Side-chain swaps in a minibinder for a bacterial acetyltransferase

The target is a bacterial acetyltransferase: MYEFNHSHPSEVEKRESLIKEMFATVGENAWVEPPVYFSYGSNIHIGRNFYANFNLTIVDDYTVTIGDNVLIAPNVTLSVTGHPVHHELRKNGEMYSFPITIGNNVWIGSHVVINPGVTIGDNSVIGAGSVVIKDIPPNVVLLAFLAGLFAK

The starting binder is: MDVFEKLEKEFLEKVEKGEFENIEDVFKFINSFREKNPSMKWGKQSFNILDKGMTKYVEYKAKQ

Structure prediction before any mutation:
């Protein structure tokens, strides 16, 4: 992580090698724009053709699984740890960890936060600025038109 | 024409022509372009183009 985040932009082969070392598994044709931040890296599993823009943060105190052909915009957070948003997960206000699963062909917009225990179905687009607190079914396009709804 | 201009042109033209039936077709286009242009460095410039094209695709589908 430190070496990757402080590598020169011209050190393409070094960055490709470090990407394969930073995560538990990563498929072919992965690219990550530095900086990237994670707790361990060893709980992160990534498919083929992964692209993440800068400031990706993954709190991987538990399993994070990402499928094939996932595109992540800048400043996205995936956290398996935090306060539960589901009532059945809450235990006296304690912090705890639940896995995150992202399917295949998913586009995650800028400044999105994925909460613990969330599954994102295949072929989905998550609009910028979303805080995802529950599972997203496959084939969902979450639009960024909410600003228009408040403009009346 | 450089590879980024080609990506942008091809992506936006396909959106305008309605050639993407669903989001999976969008990803198939992106991945095919990547395979055909293996020397292209994916980074901020390519991502900005993809973001523009995805935004237009979403707008196109929202009007259906």
């Amino acid at each position: 992580m430190y070496e990757f985040n402080h590598s020169h932009p011209s050190e393409v082969e070094k960055r490709e090698s470090l990407i394969k070392e930073m995560f538990a598994t990563v498929g072919e044709n992965a690219w990550v724009e530095p900086p990237v931040y994670f707790s361990y890296g060893s709980n992160i599993h990534i498919g083929r053709n992964f692209y993440a823009n800068f400031n990706l943060t993954i709190v991987d105190d538990y399993t994070v699984t990402i499928g094939d052909n996932v595109l992540i915009a800048p400043n996205v957070t995936l956290s398996v740890t935090g306060h539960p948003v589901h009532h059945e997960l809450r235990k006296n206000g304690e912090m705890y960890s639940f896995p995150i699963t992202i399917g295949n062909n998913v586009w995650i917009g800028s400044h999105v936060v994925i909460n613990p225990g969330v599954t994102i179905g295949d072929n989905s687009v998550i609009g910028a600025g979303s805080v995802v607190i529950k599972d997203i079914p496959p084939n969902v396009v979450l639009l960024a038109f909410l600003a228009g709804l408040f403009a009346k | 024409m450089d590879v980024f201009e080609k990506l942008e042109k091809e992506f936006l033209e396909k959106v305008e022509k309605g050639e993407f039936e669903n989001i999976e077709d969008v990803f198939k286009f992106i991945n095919s372009f990547r395979e055909k242009n293996p020397s292209m460095k994916w980074g901020k410039q390519s991502f900005n183009i993809l973001d523009k094209g995805m935004t237009k695709y979403v707008e196109y589908k929202a009007k259906q």

However reasonable they look, all the structures and effects on binding here are computed, and none has been measured.

Mutant 1. We begin with D51->E/A62->L, both in the binder's third helix, and the pair is predicted to be beneficial. D51 only grazes the target's W107, whereas the longer glutamate lies against it. A62 has no lasting partner, but leucine reaches the target's L143. The binder's R34 also settles against the target's N49. Extra reach plausibly helps, though we cannot divide the credit between the swaps. This mutant becomes our reference, the design to beat.

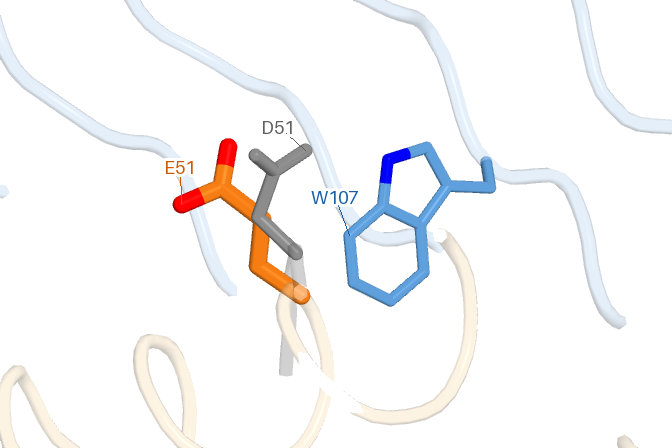
D51->E beside the target's W107, with the old side chain in gray, the new one in orange and the target in blue. These views use one predicted model apiece and draw its polar contacts as dashes; the text follows the consensus of the predictions, so the two can differ.

Mutant 2. Next comes K44->Q, in the same helix, which is superior by the score. The lysine hardly meets the target's E33 and Y51, despite a charge that complements E33. Glutamine rests against E33 and hydrogen bonds to its backbone and to the target's N53. Its amide can both donate and accept hydrogen bonds, which probably suits this polar patch. We carry Q44 forward in the reference.

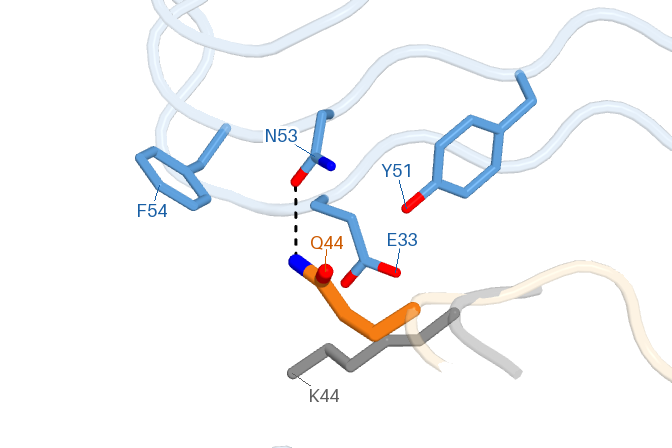
K44->Q with the target's E33, Y51, N53 and F54.

Mutant 3. S46->K, also in helix 3, is predicted to be beneficial. Neither serine nor lysine holds a contact with the target, so there is no direct explanation. Nearby, the binder's W42 gains packing and a backbone hydrogen bond with the target's N29, and the binder's R34 moves its hydrogen bond from N29 to the target's N69, while some other contacts lapse. K46 joins the reference.

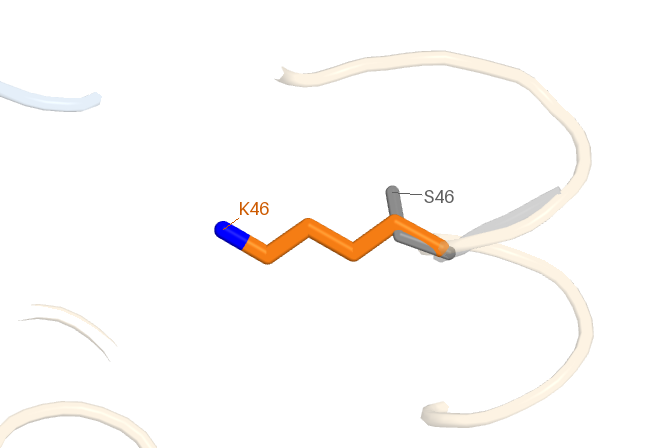
S46->K, with no target residue near enough to draw.

Mutant 4. Turning to helix 2, E24->D is far inferior by the score. Glutamate lies against the target's N123, while aspartate, a carbon shorter, hydrogen bonds to the target's N105 instead. Its neighbors shift too: the binder's F27 leaves the target's W107, and I23 leaves N139 and V141, each finding other partners. The new hydrogen bond apparently cannot pay for that rearrangement. We keep E24.

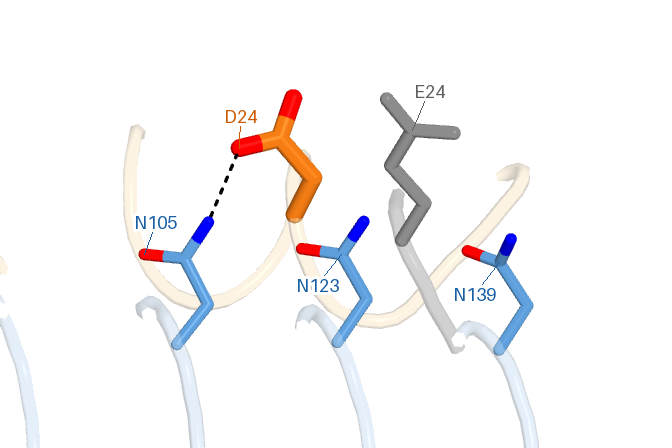
E24->D among the target's N105, N123 and N139.

Mutant 5. Q44->Y is predicted to be deleterious. The ring spreads over the target's E33, N53 and F54, but glutamine's hydrogen bond to N53 disappears. At this spot, covering more surface seems to be worth less than a well-placed polar group, and the reference stands.

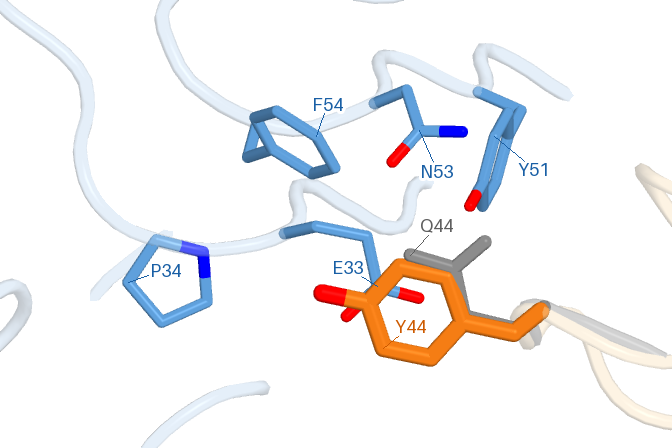
Q44->Y with the target's E33, P34, Y51, N53 and F54.

Mutant 6. R34->I/M54->A changes helices 2 and 3 together, and it is predicted to be strongly deleterious. In the reference, R34 leans on the target's N49 and hydrogen bonds to N69, while M54 covers the target's V125. Isoleucine has no side-chain donor, and alanine has little bulk. The mutant cannot be placed reliably on the target, so we can neither read new contacts nor single out either swap.

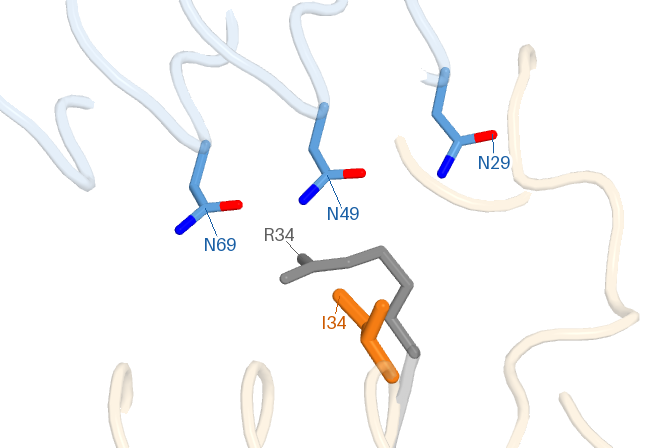
R34->I with the target's N29, N49 and N69.

Mutant 7. In the loop before helix 3, K41->V proves much inferior by the score. Neither residue has a persistent target partner, so the cause is unclear. Elsewhere, the binder's R34 loses its hydrogen bond to the target's N69, and F27 slips off the target's V125. A branched valine may alter the loop's shape, but that is conjecture. The lysine stays.

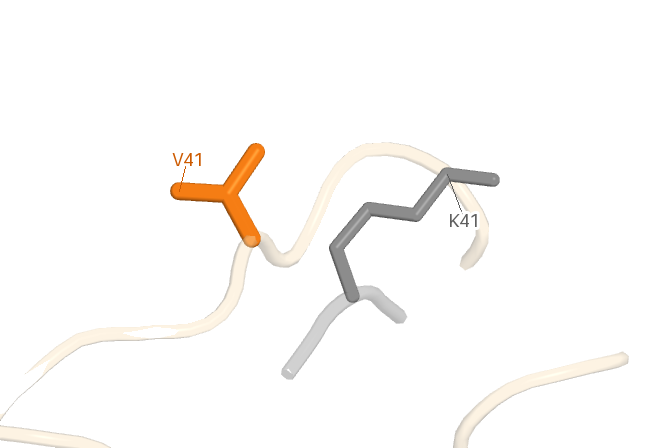
K41->V, with no target residue within drawing range.

Mutant 8. The pair E24->Q/V58->A is inferior by the score. In helix 2, glutamine keeps the contact with the target's N123 and adds packing and a hydrogen bond with N139. In helix 3, alanine scarcely reaches the target's L143, which valine covers. The binder's F27 also parts from the target's W107. Lost nonpolar packing may outweigh the polar gain, but the two effects are not separated, and we take neither swap.

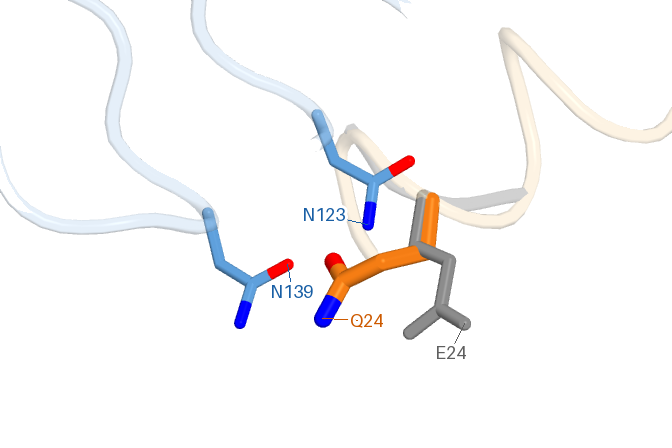
E24->Q with the target's N123 and N139.

Mutant 9. G43->A/Q44->N, where the loop enters helix 3, is predicted to be deleterious. Alanine's methyl group rests on the target's W31 and Y51, which glycine only skims. Asparagine retains the amide but seems too short, brushing the target's E33 and N53 without the hydrogen bond. The binder's W42 also lets go of the target's N29. Either swap could be responsible, and the reference is unchanged.

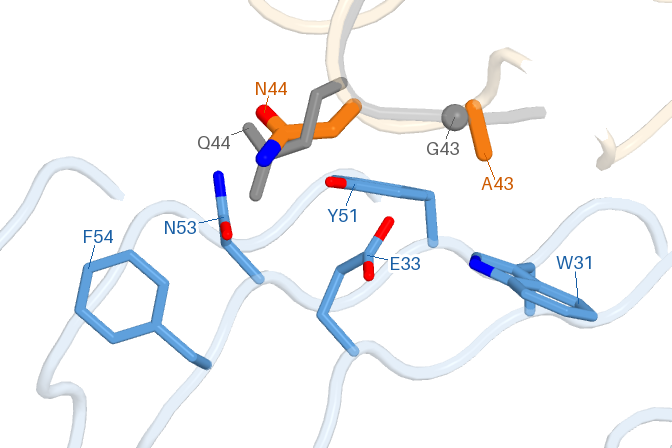
G43->A/Q44->N with the target's W31, E33, Y51, N53 and F54.

Mutant 10. With Q44->E, we get a mutant that is far inferior by the score. Glutamate has nearly the shape of glutamine, yet it brings a negative charge close to the target's E33, and the hydrogen bond to N53 is gone. Repulsion between the carboxylates is the likely cost, so Q44 remains.

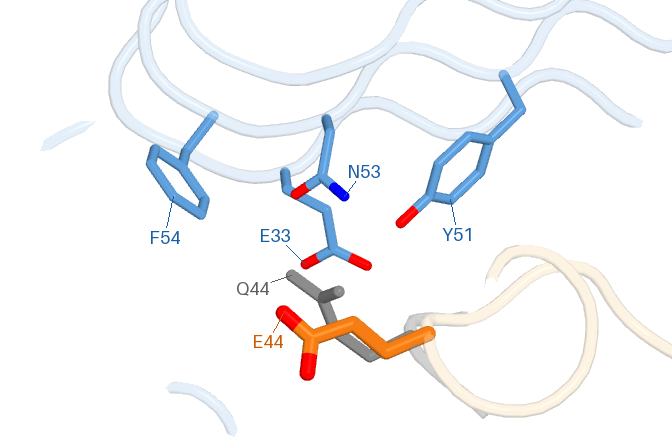
Q44->E with the target's E33, Y51, N53 and F54.

Mutant 11. E51->P, in the middle of helix 3, is predicted to be highly deleterious. The glutamate lies along the target's W107, whereas with proline no trustworthy binding arrangement emerges. Proline lacks the backbone NH that a helix needs and tends to kink it. The damage may therefore extend to the whole helix, and it tells us little about the W107 contact itself.

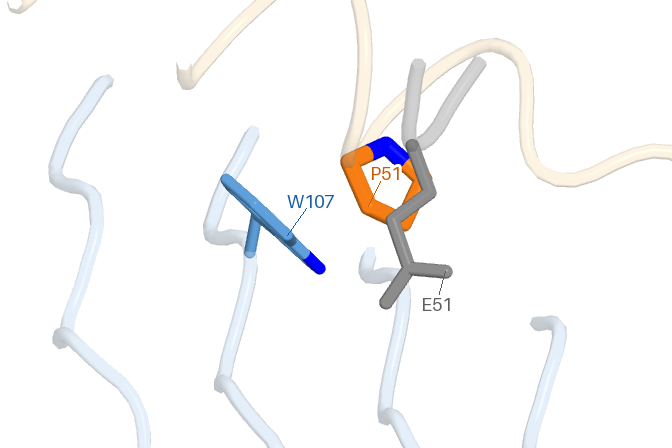
E51->P beside the target's W107.

Mutant 12. For F47->H, in helix 3, the predicted effect is severely deleterious. Phenylalanine sits against the target's Y51, A73 and W107, a largely nonpolar patch. Histidine keeps no stable contact, and the binder's W42 comes away from the target's N29. A smaller, more polar ring appears to be a poor match for this surface, and we retain F47.

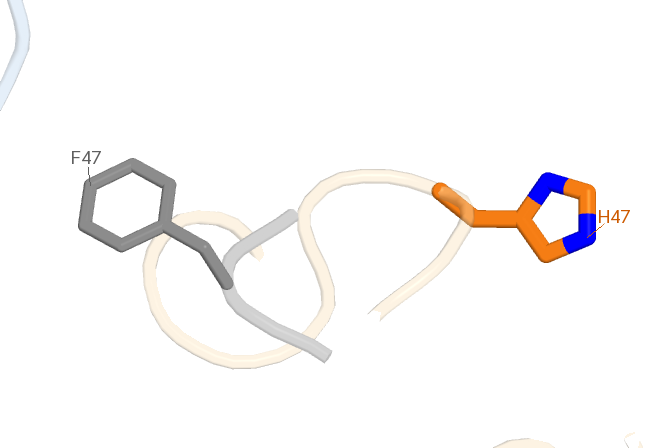
F47->H, with the old binder superimposed on the new pose and no target residue near enough to draw.

Mutant 13. Back in helix 2, F27->Y scores as markedly inferior. Phenylalanine nestles among the target's N105, V106, W107, N123 and V125. Tyrosine hydrogen bonds to the backbone of N105 and W107, but packs only against the asparagines. The binder's N31 also loses touch with the target's N69. Accommodating the hydroxyl seems to draw the ring off its nonpolar partners, so the swap is dropped.

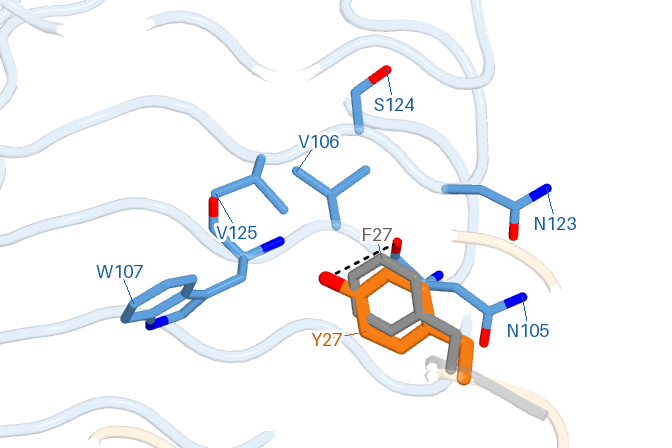
F27->Y with the target's N105, V106, W107, N123, S124 and V125.

Mutant 14. F47->L is predicted to be deleterious by a wide margin. Leucine holds on to the target's Y51 but misses A73 and W107, and the binder's I23 and F27 lose some packing too. Taken with the histidine result, this suggests that position 47 needs both nonpolar character and the span of a phenyl ring. Phenylalanine stays in the reference.

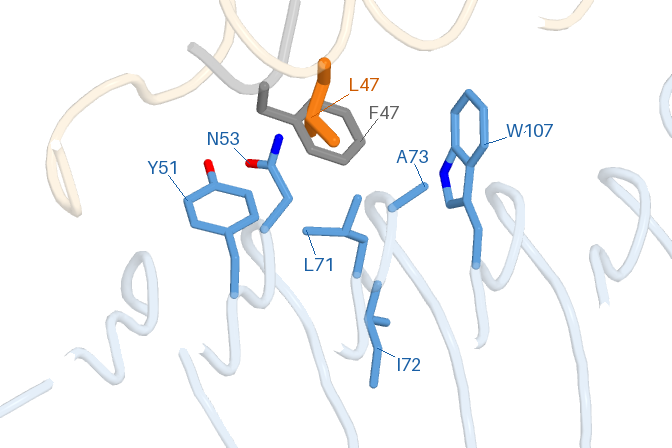
F47->L with the target's Y51, N53, L71, I72, A73 and W107.

Mutant 15. The same swap in helix 2, F27->L, is greatly inferior by the score. Leucine meets the target's N123 and V125 but gives up N105, V106 and W107. The binder's I30 picks up a contact with W107, evidently without making up the difference. The smaller side chain probably leaves this site underfilled, and we set it aside.

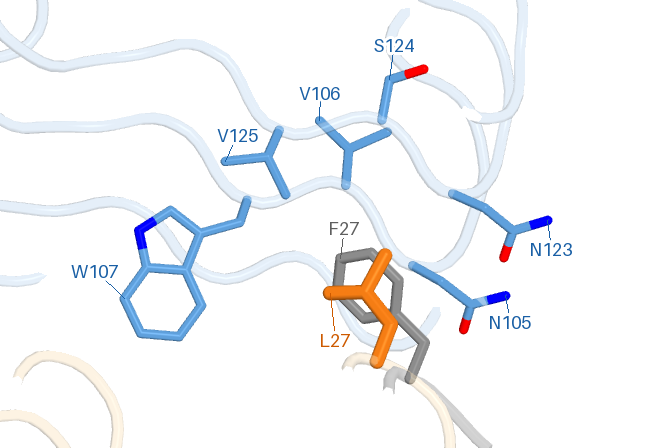
F27->L with the target's N105, V106, W107, N123, S124 and V125.

Mutant 16. F27->N is predicted to be very deleterious. Asparagine hydrogen bonds to the target's W107, N123 and the backbone of N105, but phenylalanine's packing on V106, W107 and V125 is lost. The binder's F47 leaves W107 as well. Tyrosine, leucine and asparagine all forfeit packing on V106 and W107, which suggests that this fit matters more than added hydrogen bonds. F27 is kept.

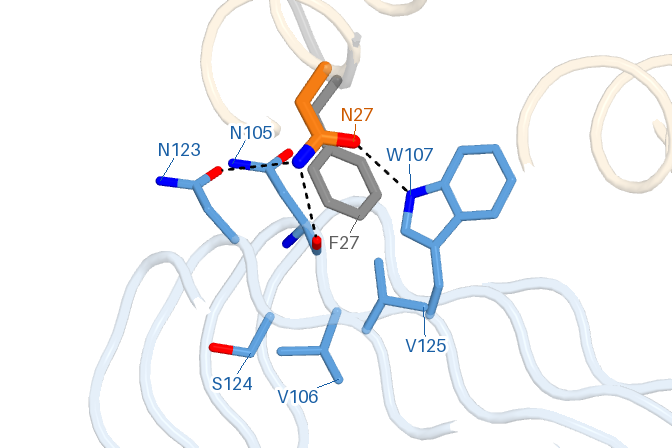
F27->N with the target's N105, V106, W107, N123, S124 and V125.

Mutant 17. Near the end of helix 3, L62->D is predicted to be roughly neutral. Leucine touches the target's L143, and aspartate has no regular partner, so this peripheral contact seems dispensable. That hints that the gain in the first mutant owes more to E51, although we have not tested that swap alone. With no clear advantage to aspartate, the reference keeps L62.

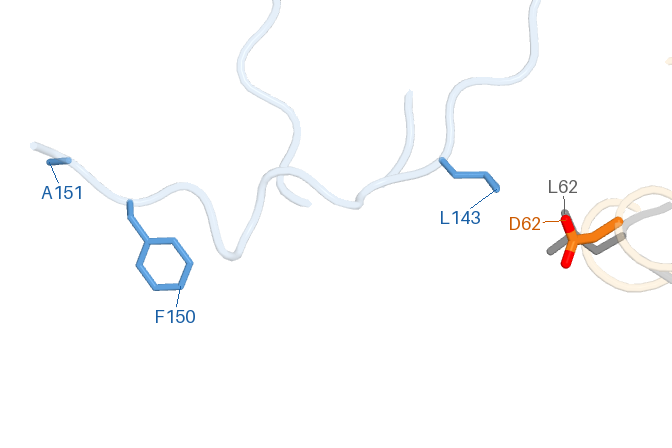
L62->D with the target's L143, F150 and A151.

Mutant 18. One helical turn earlier, V58->N comes out far inferior by the score. Asparagine still lies against the target's L143, as valine does, but it presents a polar amide to a hydrocarbon side chain, which probably costs it favorable interactions with water. Farther away, the binder's F27 loses the target's W107, and W42 loses its hydrogen bond to the target's N29. We stay with valine.

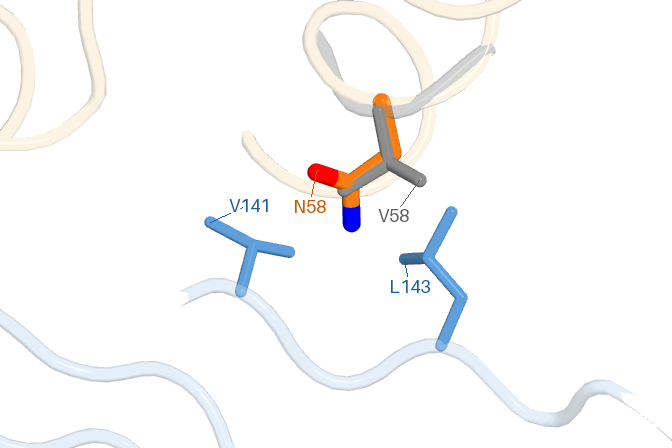
V58->N with the target's V141 and L143.

Mutant 19. R34->Y, in helix 2, is predicted to be sharply deleterious. Arginine lies against the target's N49 and hydrogen bonds to N69, while tyrosine sustains no contact. A long, flexible donor can presumably reach these loop asparagines where a rigid ring cannot. This fits the earlier mutant containing I34, though M54 is changed there too. The reference keeps its arginine.

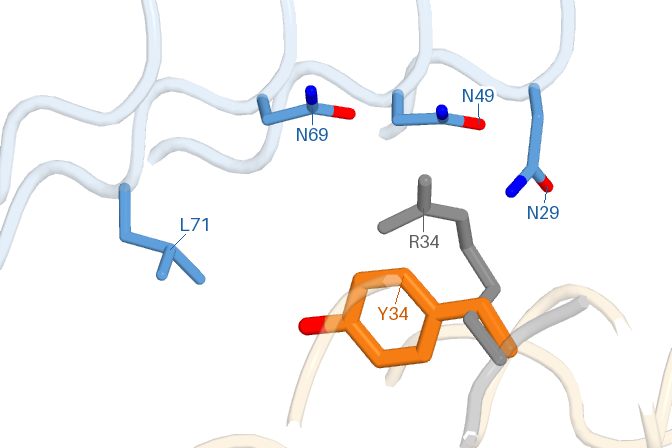
R34->Y with the target's N29, N49, N69 and L71.

The best design overall is mutant 3, which carries K44->Q/S46->K/D51->E/A62->L. It is far superior to the starting binder by the score, and its interface is modelled with confidence.

Its sequence is: MDVFEKLEKEFLEKVEKGEFENIEDVFKFINSFREKNPSMKWGQQKFNILEKGMTKYVEYKLKQ

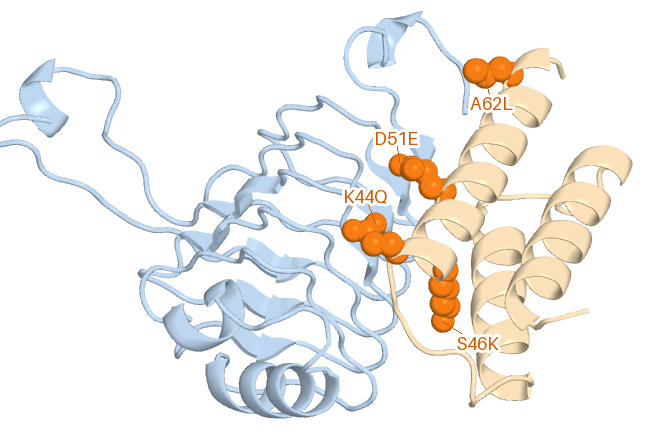
The whole final complex, with the target in pale blue, the binder in pale orange and the side chains that differ from the start as orange spheres.

So what does this target want from a binder? The predictions favor two phenylalanines that share the target's W107: F27, which also covers V106 and V125, and F47, which also covers Y51 and A73. Smaller or more polar replacements fare much worse, even when they add hydrogen bonds. They also favor a nonpolar residue at binder position 58, facing the target's L143, while position 62 is more forgiving. The binder's I23, W42, L50, E51 and M54 complete the packing, though their individual contributions are not established.

At the polar edges, the predictions favor side chains with the appropriate reach and charge: glutamine at binder position 44 for the target's E33 and N53, arginine at 34 for N49 and N69, and glutamate over aspartate at 24 for N123. They also prefer lysine at binder positions 41 and 46, for reasons the contacts leave open. They argue against an acid beside the target's E33, a proline in the middle of helix 3, and any swap that buys a hydrogen bond at the expense of aromatic packing on the target's W107.